The target was the ribosomal silencing factor RsfS from Eubacteriales.

Target sequence: MKLEAIEQFAAVAVDSLEDKRAIDVEVLKVTPKTTLADVFIVATGTSNTHIKTLAASVEEKLKEVHNLRPHHIEGLEAQNWVLLDYGDLIVHLMLEEDRMFYNLESLWRTSLQQV

Starting binder: SKEERKKASRKLLKALFKELENSDPSSPEGPKVAIKVIKKLIKWLEKQEPTPIYDQVKKQLKRLLFEVKNGIGKDIHVTFIFLKLVIAVALIQL

Here is the predicted structure of the unmutated complex.
Amino acid sequence: MKLEAIEQFAAVAVDSLEDKRAIDVEVLKVTPKTTLADVFIVATGTSNTHIKTLAASVEEKLKEVHNLRPHHIEGLEAQNWVLLDYGDLIVHLMLEEDRMFYNLESLWRTSLQQV
Amino acid sequence: SKEERKKASRKLLKALFKELENSDPSSPEGPKVAIKVIKKLIKWLEKQEPTPIYDQVKKQLKRLLFEVKNGIGKDIHVTFIFLKLVIAVALIQL
């Protein structure tokens, strides 16, 4: 799938997260440096309930706008870190504590600075 | 030599990535594969020259190892994704 198409999907996801007041929405373009995905989105929810709302909103909007469904949704039980796996686009929804500890942005941004 | 160590490191890291790719996180073996990969990554990191990113990753892996061994917190699928990212970052750092 071309990166431009995935960026359009990411734009819809970002708009959905912002509409539901997600905190610190970041888009990380990880290709061509990894085979995991092309784009990561990371956003903070204020509570497990807020993360559930964010996940539902992203899922609904991507289905409505692009007829795109996730391959997997993970972490729904604990809801302190929920992952929406669209293959080439992965959305990470986290509480602040987990986001600070696992620090996905730092892992990726530090690697880019060596280019 | 340094080049031989880099080649050995790439071989190890690619093998660990393949092991995660070939494993079903939902299977009873998912947590066991995660523990094995985490332990090998920590051991590999202990042999590397320290950098801020390697120190950060080592701390993250040690916490993750404790959590997986004790059945605490994270969905195993999330653990697999995080481990694949760590391996990808390590391959780039080489």

All structures and binding outcomes here were computed from models of the complex, not measured.

The first variant was R63H, in binder helix 3. R63 had no assignable contacts because the starting design could not be placed reliably on the target. The replacement was predicted to be neutral, and placement stayed uncertain. The start remained the current lead.

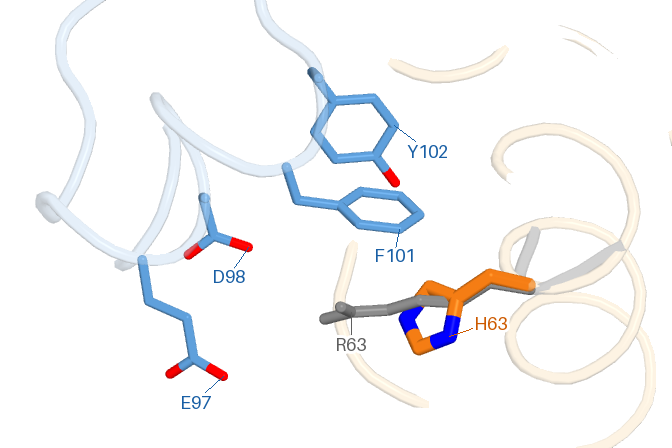
R63H near target E97, D98, F101 and Y102, with the old side chain gray, the new one orange and target residues blue. Only one of the repeated predictions is pictured each time, with dashes for its possible hydrogen bonds; only those that persist from model to model count as bonds in the text.

Q56H/L64I/F82I changed two residues in helix 3 and one in helix 4, all without known partners. It underperformed in silico. With no trustworthy pose, contacts could not explain why.

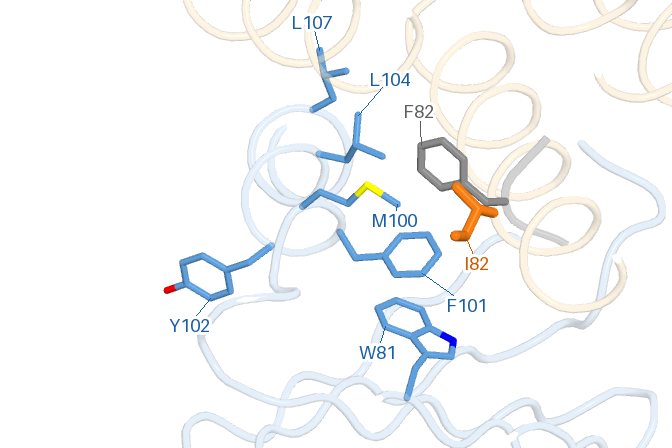
F82I near target W81, Y102 and L104.

V89Y put a large aromatic in place of a helix 4 valine whose contacts were also unknown. The modelled interaction was about the same, and the binding mode remained unresolved.

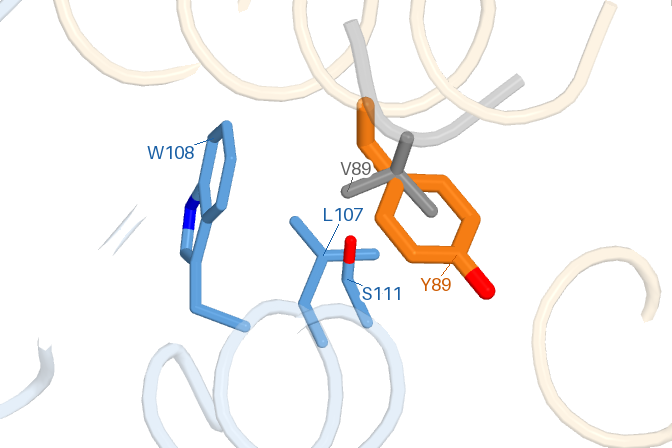
V89Y near target L107, W108 and S111.

R63L exchanged the helix 3 arginine for a hydrophobic residue. Unlike histidine, leucine was predicted to be deleterious, though there was no dependable structure to suggest a reason.

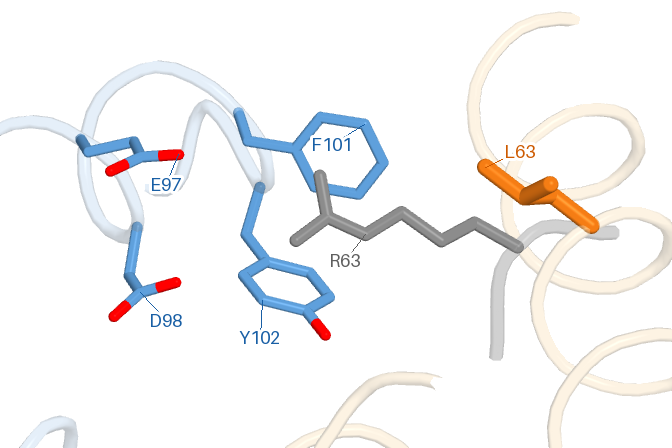
R63L near target E97, D98, F101 and Y102.

I81M replaced a branched helix 4 residue, again with undefined contacts. The modelled interaction got stronger, and this became the current lead. The binder now had a credible pose, with M81 against target L83 and I90. Flexible methionine probably fitted this hydrophobic strand surface better.

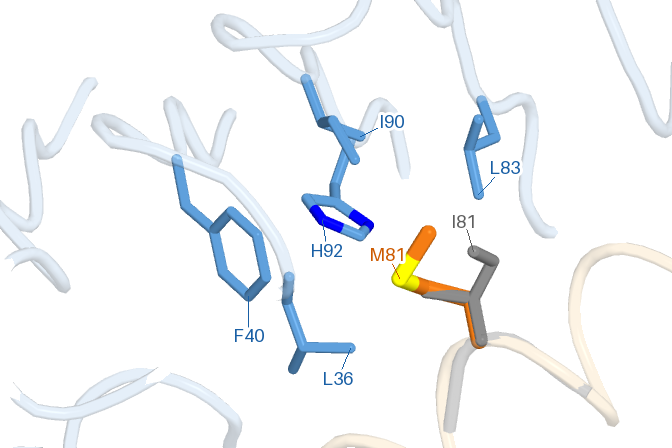
I81M near target L36, L83 and I90.

V78W enlarged a helix 4 valine that rested on target W81. It underperformed the current lead by a wide margin in silico. The pose became uncertain again, perhaps because there was no room for an indole ring.

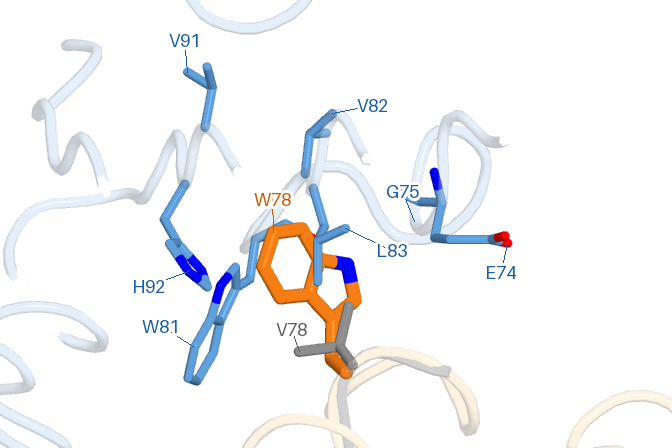
V78W laid onto the earlier design's pose, near target E74, W81 and L83.

I92L altered a helix 4 residue touching target W108. It was predicted to be neutral and was not kept. L92 touched target W108 and S111, while binder L85 lost target L107 and binder Q93 lost its hydrogen bond to the S111 backbone. Gains and losses may have cancelled.

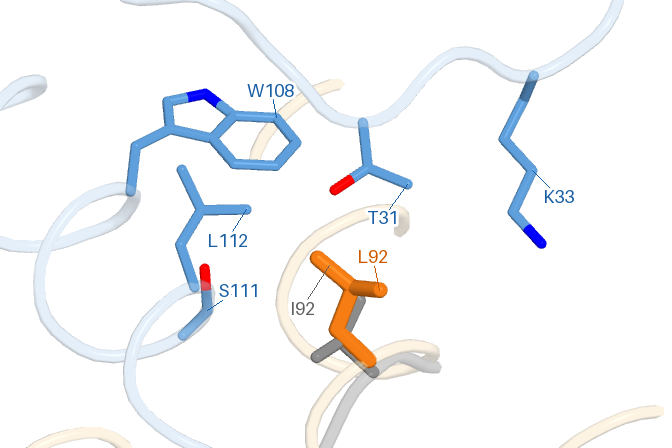
I92L near target K33, W108 and S111.

K59Y/E67I/H77R replaced three polar residues. Binder K59 grazed target F101, E67 hydrogen-bonded to target Y102, and H77 touched and hydrogen-bonded to target E74. The modelled interaction got much weaker. No reliable pose remained; disrupting those hydrogen bonds may have contributed, but no single replacement could be blamed.

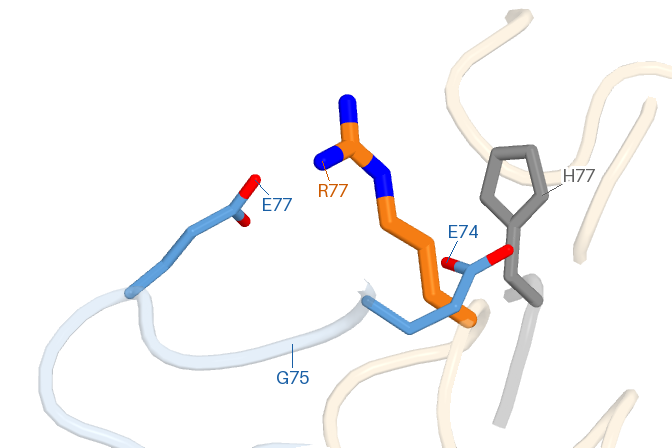
H77R near target E74, G75 and E77.

H77K changed only the histidine bonded to target E74. It was predicted to be deleterious. K77 formed a salt bridge with E74, and binder Q56 gained a hydrogen bond to target S106, but binder V89 and Q93 both lost hold of target S111. The new charge pair apparently did not cover the losses.

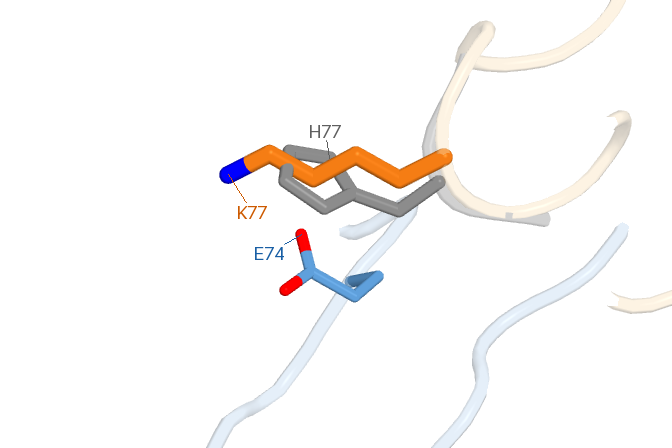
H77K beside target E74.

F17L shrank a helix 1 residue lying against target L36. The variant matched the current lead in silico and was not carried forward. L17 made no consistent target contact, while binder I92 picked up target K33, suggesting that the aromatic contact was dispensable.

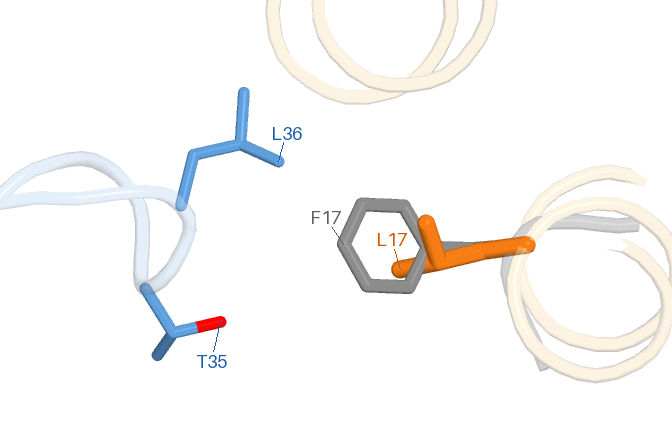
F17L near target T35 and L36.

L85E put an acid into helix 4, where leucine touched target L36, F40, L107 and W108. The modelled interaction got much stronger, making this the current lead. E85 still lay against L36, F40 and W108, and it hydrogen-bonded to target H92 and W108. Its methylenes probably preserved the packing while its carboxylate satisfied ring nitrogens that leucine could not. A pocket that looks greasy can still hold polar partners.

Elsewhere, binder Q56 bonded to target S106, binder A88 met W108, and binder I92 traded W108 for target K33. Binder Q93 lost its bond to the target S111 backbone.

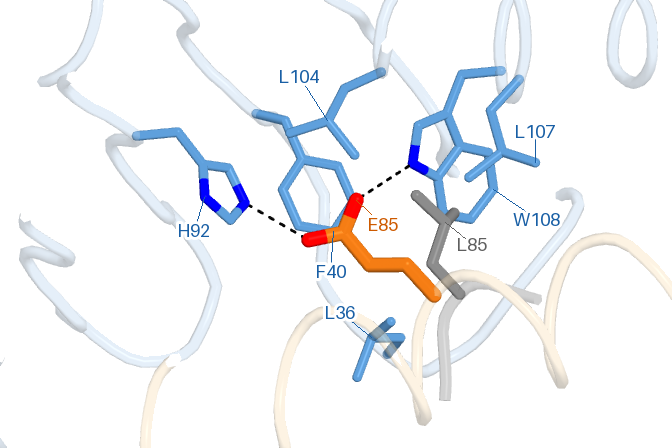
L85E near target L36, F40, H92 and W108.

K74P/H77G/V78I altered a binder loop and the adjoining part of helix 4. K74 had touched target W81 and Y102 and formed a salt bridge with target D98, H77 had touched target E74, and V78 had touched W81. The variant outperformed in silico and became the current lead.

P74 kept only W81, G77 just brushed target E74 and L83, and I78 spread across target E74, W81, V82 and L83. Binder R63 lost a salt bridge to target E97. Broader packing or a stiffer loop may have helped, but the replacements were not tested separately.

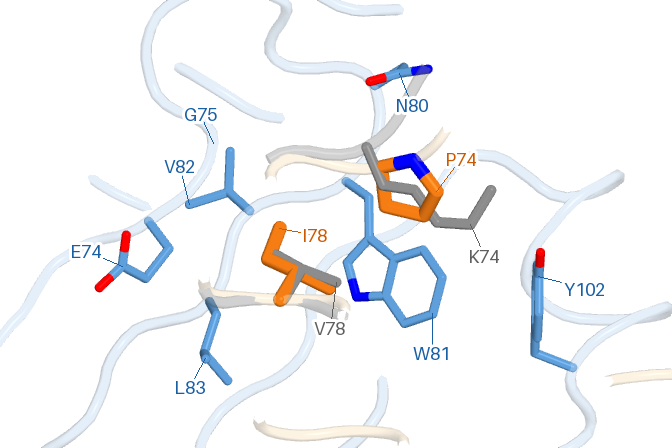
V78I and K74P near target E74, W81, V82 and L83.

E85M removed the carboxylate bonded to target H92 and W108. The modelled interaction got weaker. M85 contacted target L36, F40, L104 and W108 but made neither hydrogen bond. Binder F82 gained target W81, while binder A88 lost W108 and binder Q93 lost a bond to target S111. Together with L85E, this suggested that the site rewarded hydrogen bonding over hydrophobic filling alone.

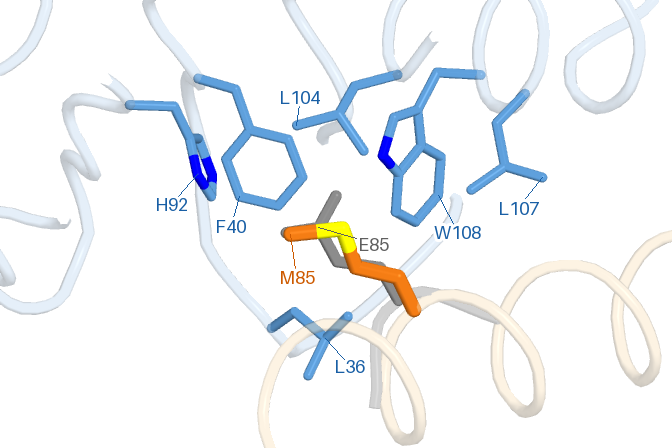
E85M near target F40, H92, L104 and W108.

Q93G removed a side chain near the binder's C-terminus that hydrogen-bonded to target S111. Predicted to be neutral, it was not kept. G93 only skimmed target Q114, so that peripheral bond was probably worth little.

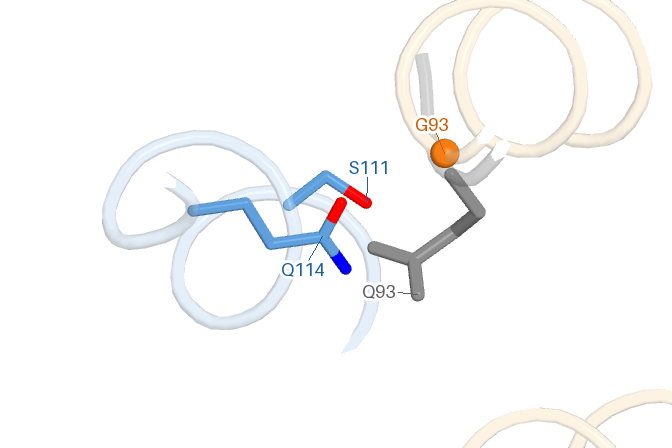
Q93G near target S111 and Q114.

D75Q/I78F/V89F changed three contact residues. Binder D75 touched target G75 and sat near the like charge of target E74, I78 covered the strands around target W81, and V89 touched target L107, W108 and S111. The combination was predicted to be strongly deleterious.

Q75 kept G75, F78 touched only target W81 and H92, and F89 exchanged W108 for target T110. Binder Q93 lost its S111 bond. The rings may have been too bulky, consistent with V78W, though their effects were not isolated.

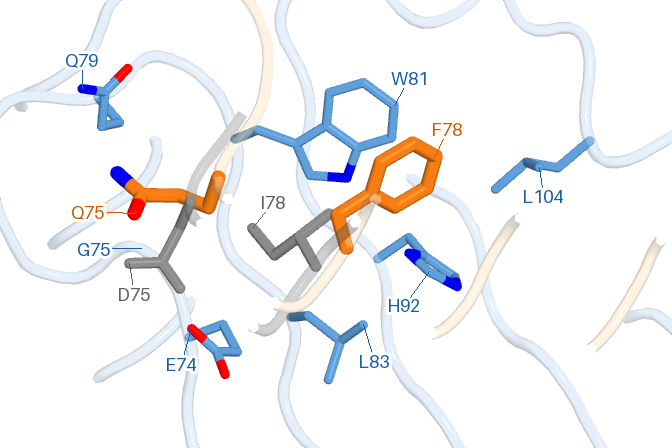
I78F and D75Q near target E74, G75, W81 and H92.

M81L replaced the methionine nestled against target L36, L83 and I90. It underperformed in silico. L81 touched the same residues, so the contacts did not explain the drop. Since methionine also beat isoleucine, an unbranched chain may have suited the site's shape.

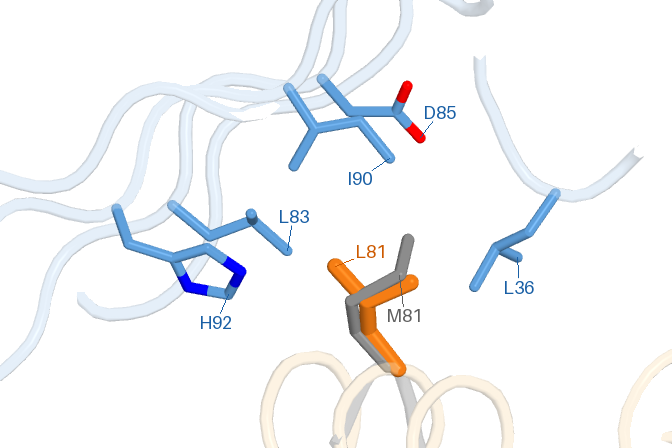
M81L near target L36, L83 and I90.

D75R reversed the charge of the loop residue beside target E74 and G75. The modelled interaction was essentially unchanged, and D75 stayed. R75 instead lay against target E77 and formed a salt bridge with it. Solvent may have screened the charges here enough for neither arrangement to matter much.

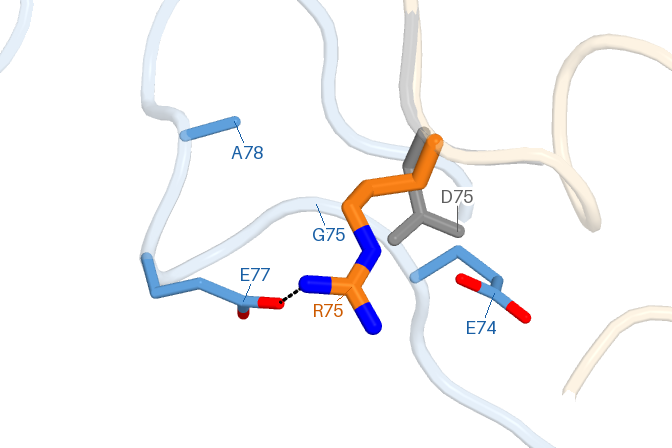
D75R near target E74, G75 and E77.

In Q56M/K84G/V89D, the original binder Q56 hydrogen-bonded to target S106, K84 leaned on target L36, and V89 met target L107, W108 and S111. The variant underperformed badly in silico.

M56 touched target N103 and S106 without the bond, G84 had no lasting contact, and D89 kept L107 and bonded to target T110. Binder I53 lost L107, and binder E85 lost both L36 and its bond to target H92. Disturbing the E85 site was a plausible cause, as was placing a charge against the hydrophobic target helix.

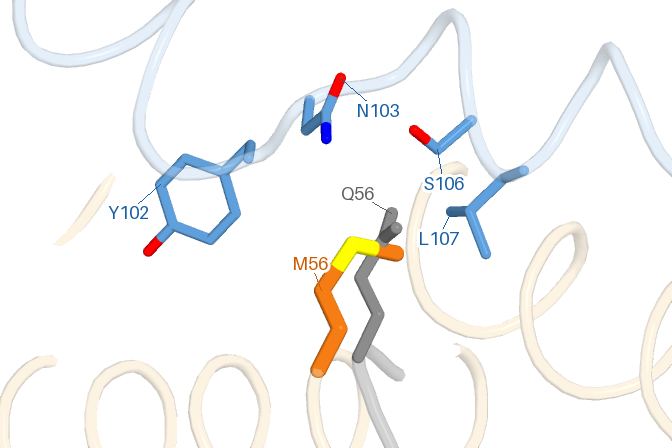
Q56M near target N103, S106 and L107.

I53L/L64K/V89L replaced binder I53, which touched target L107, L64, which grazed target Y102, and V89, which met target L107, W108 and S111. The modelled interaction got weaker. L53 kept L107, K64 settled against Y102, and L89 lost S111. Binder Q56 traded its bond to target S106 for contact with L107, and binder Q93 lost its S111 bond. The new shapes may together have shifted the binder along the target helix.

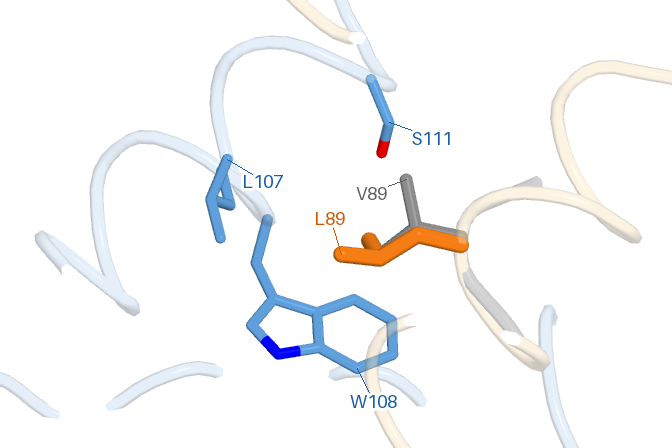
V89L near target L107, W108 and S111.

The best design overall carried K74P/H77G/V78I/I81M/L85E. It far outperformed the start in silico and had a confidently predicted interface.

Final binder: SKEERKKASRKLLKALFKELENSDPSSPEGPKVAIKVIKKLIKWLEKQEPTPIYDQVKKQLKRLLFEVKNGIGPDIGITFMFLKEVIAVALIQL

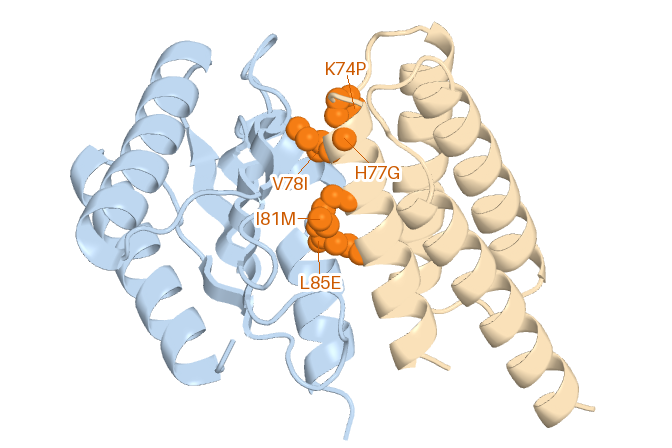
The final complex, with the target pale blue, the binder pale orange and side chains that differ from the start as orange spheres.

The predictions favored a binder that laid helix 4 across the target's hydrophobic strands and neighbouring helix. The clearest preferences were glutamate at binder position 85, hydrogen-bonding to target H92 and W108, and methionine at 81, against target L36, L83 and I90. Modest branched residues served well at binder 78, on target W81, and at 89, on target L107 and W108, although I78 gained only in company with P74 and G77. Binder F82 and the helix 3 residues Q60, R63 and E67 covered the patch around target F101 and Y102, with less evidence about their individual worth.

The models disfavored purely hydrophobic residues at binder 85, branched ones at 81 and lysine at 77. Variants with an aromatic at 78 fared very poorly, and combinations that enlarged or charged position 89 also lost ground. The single replacements at binder 17, 75, 92 and 93 made little predicted difference, and adding a salt bridge was not enough to strengthen the modelled interaction.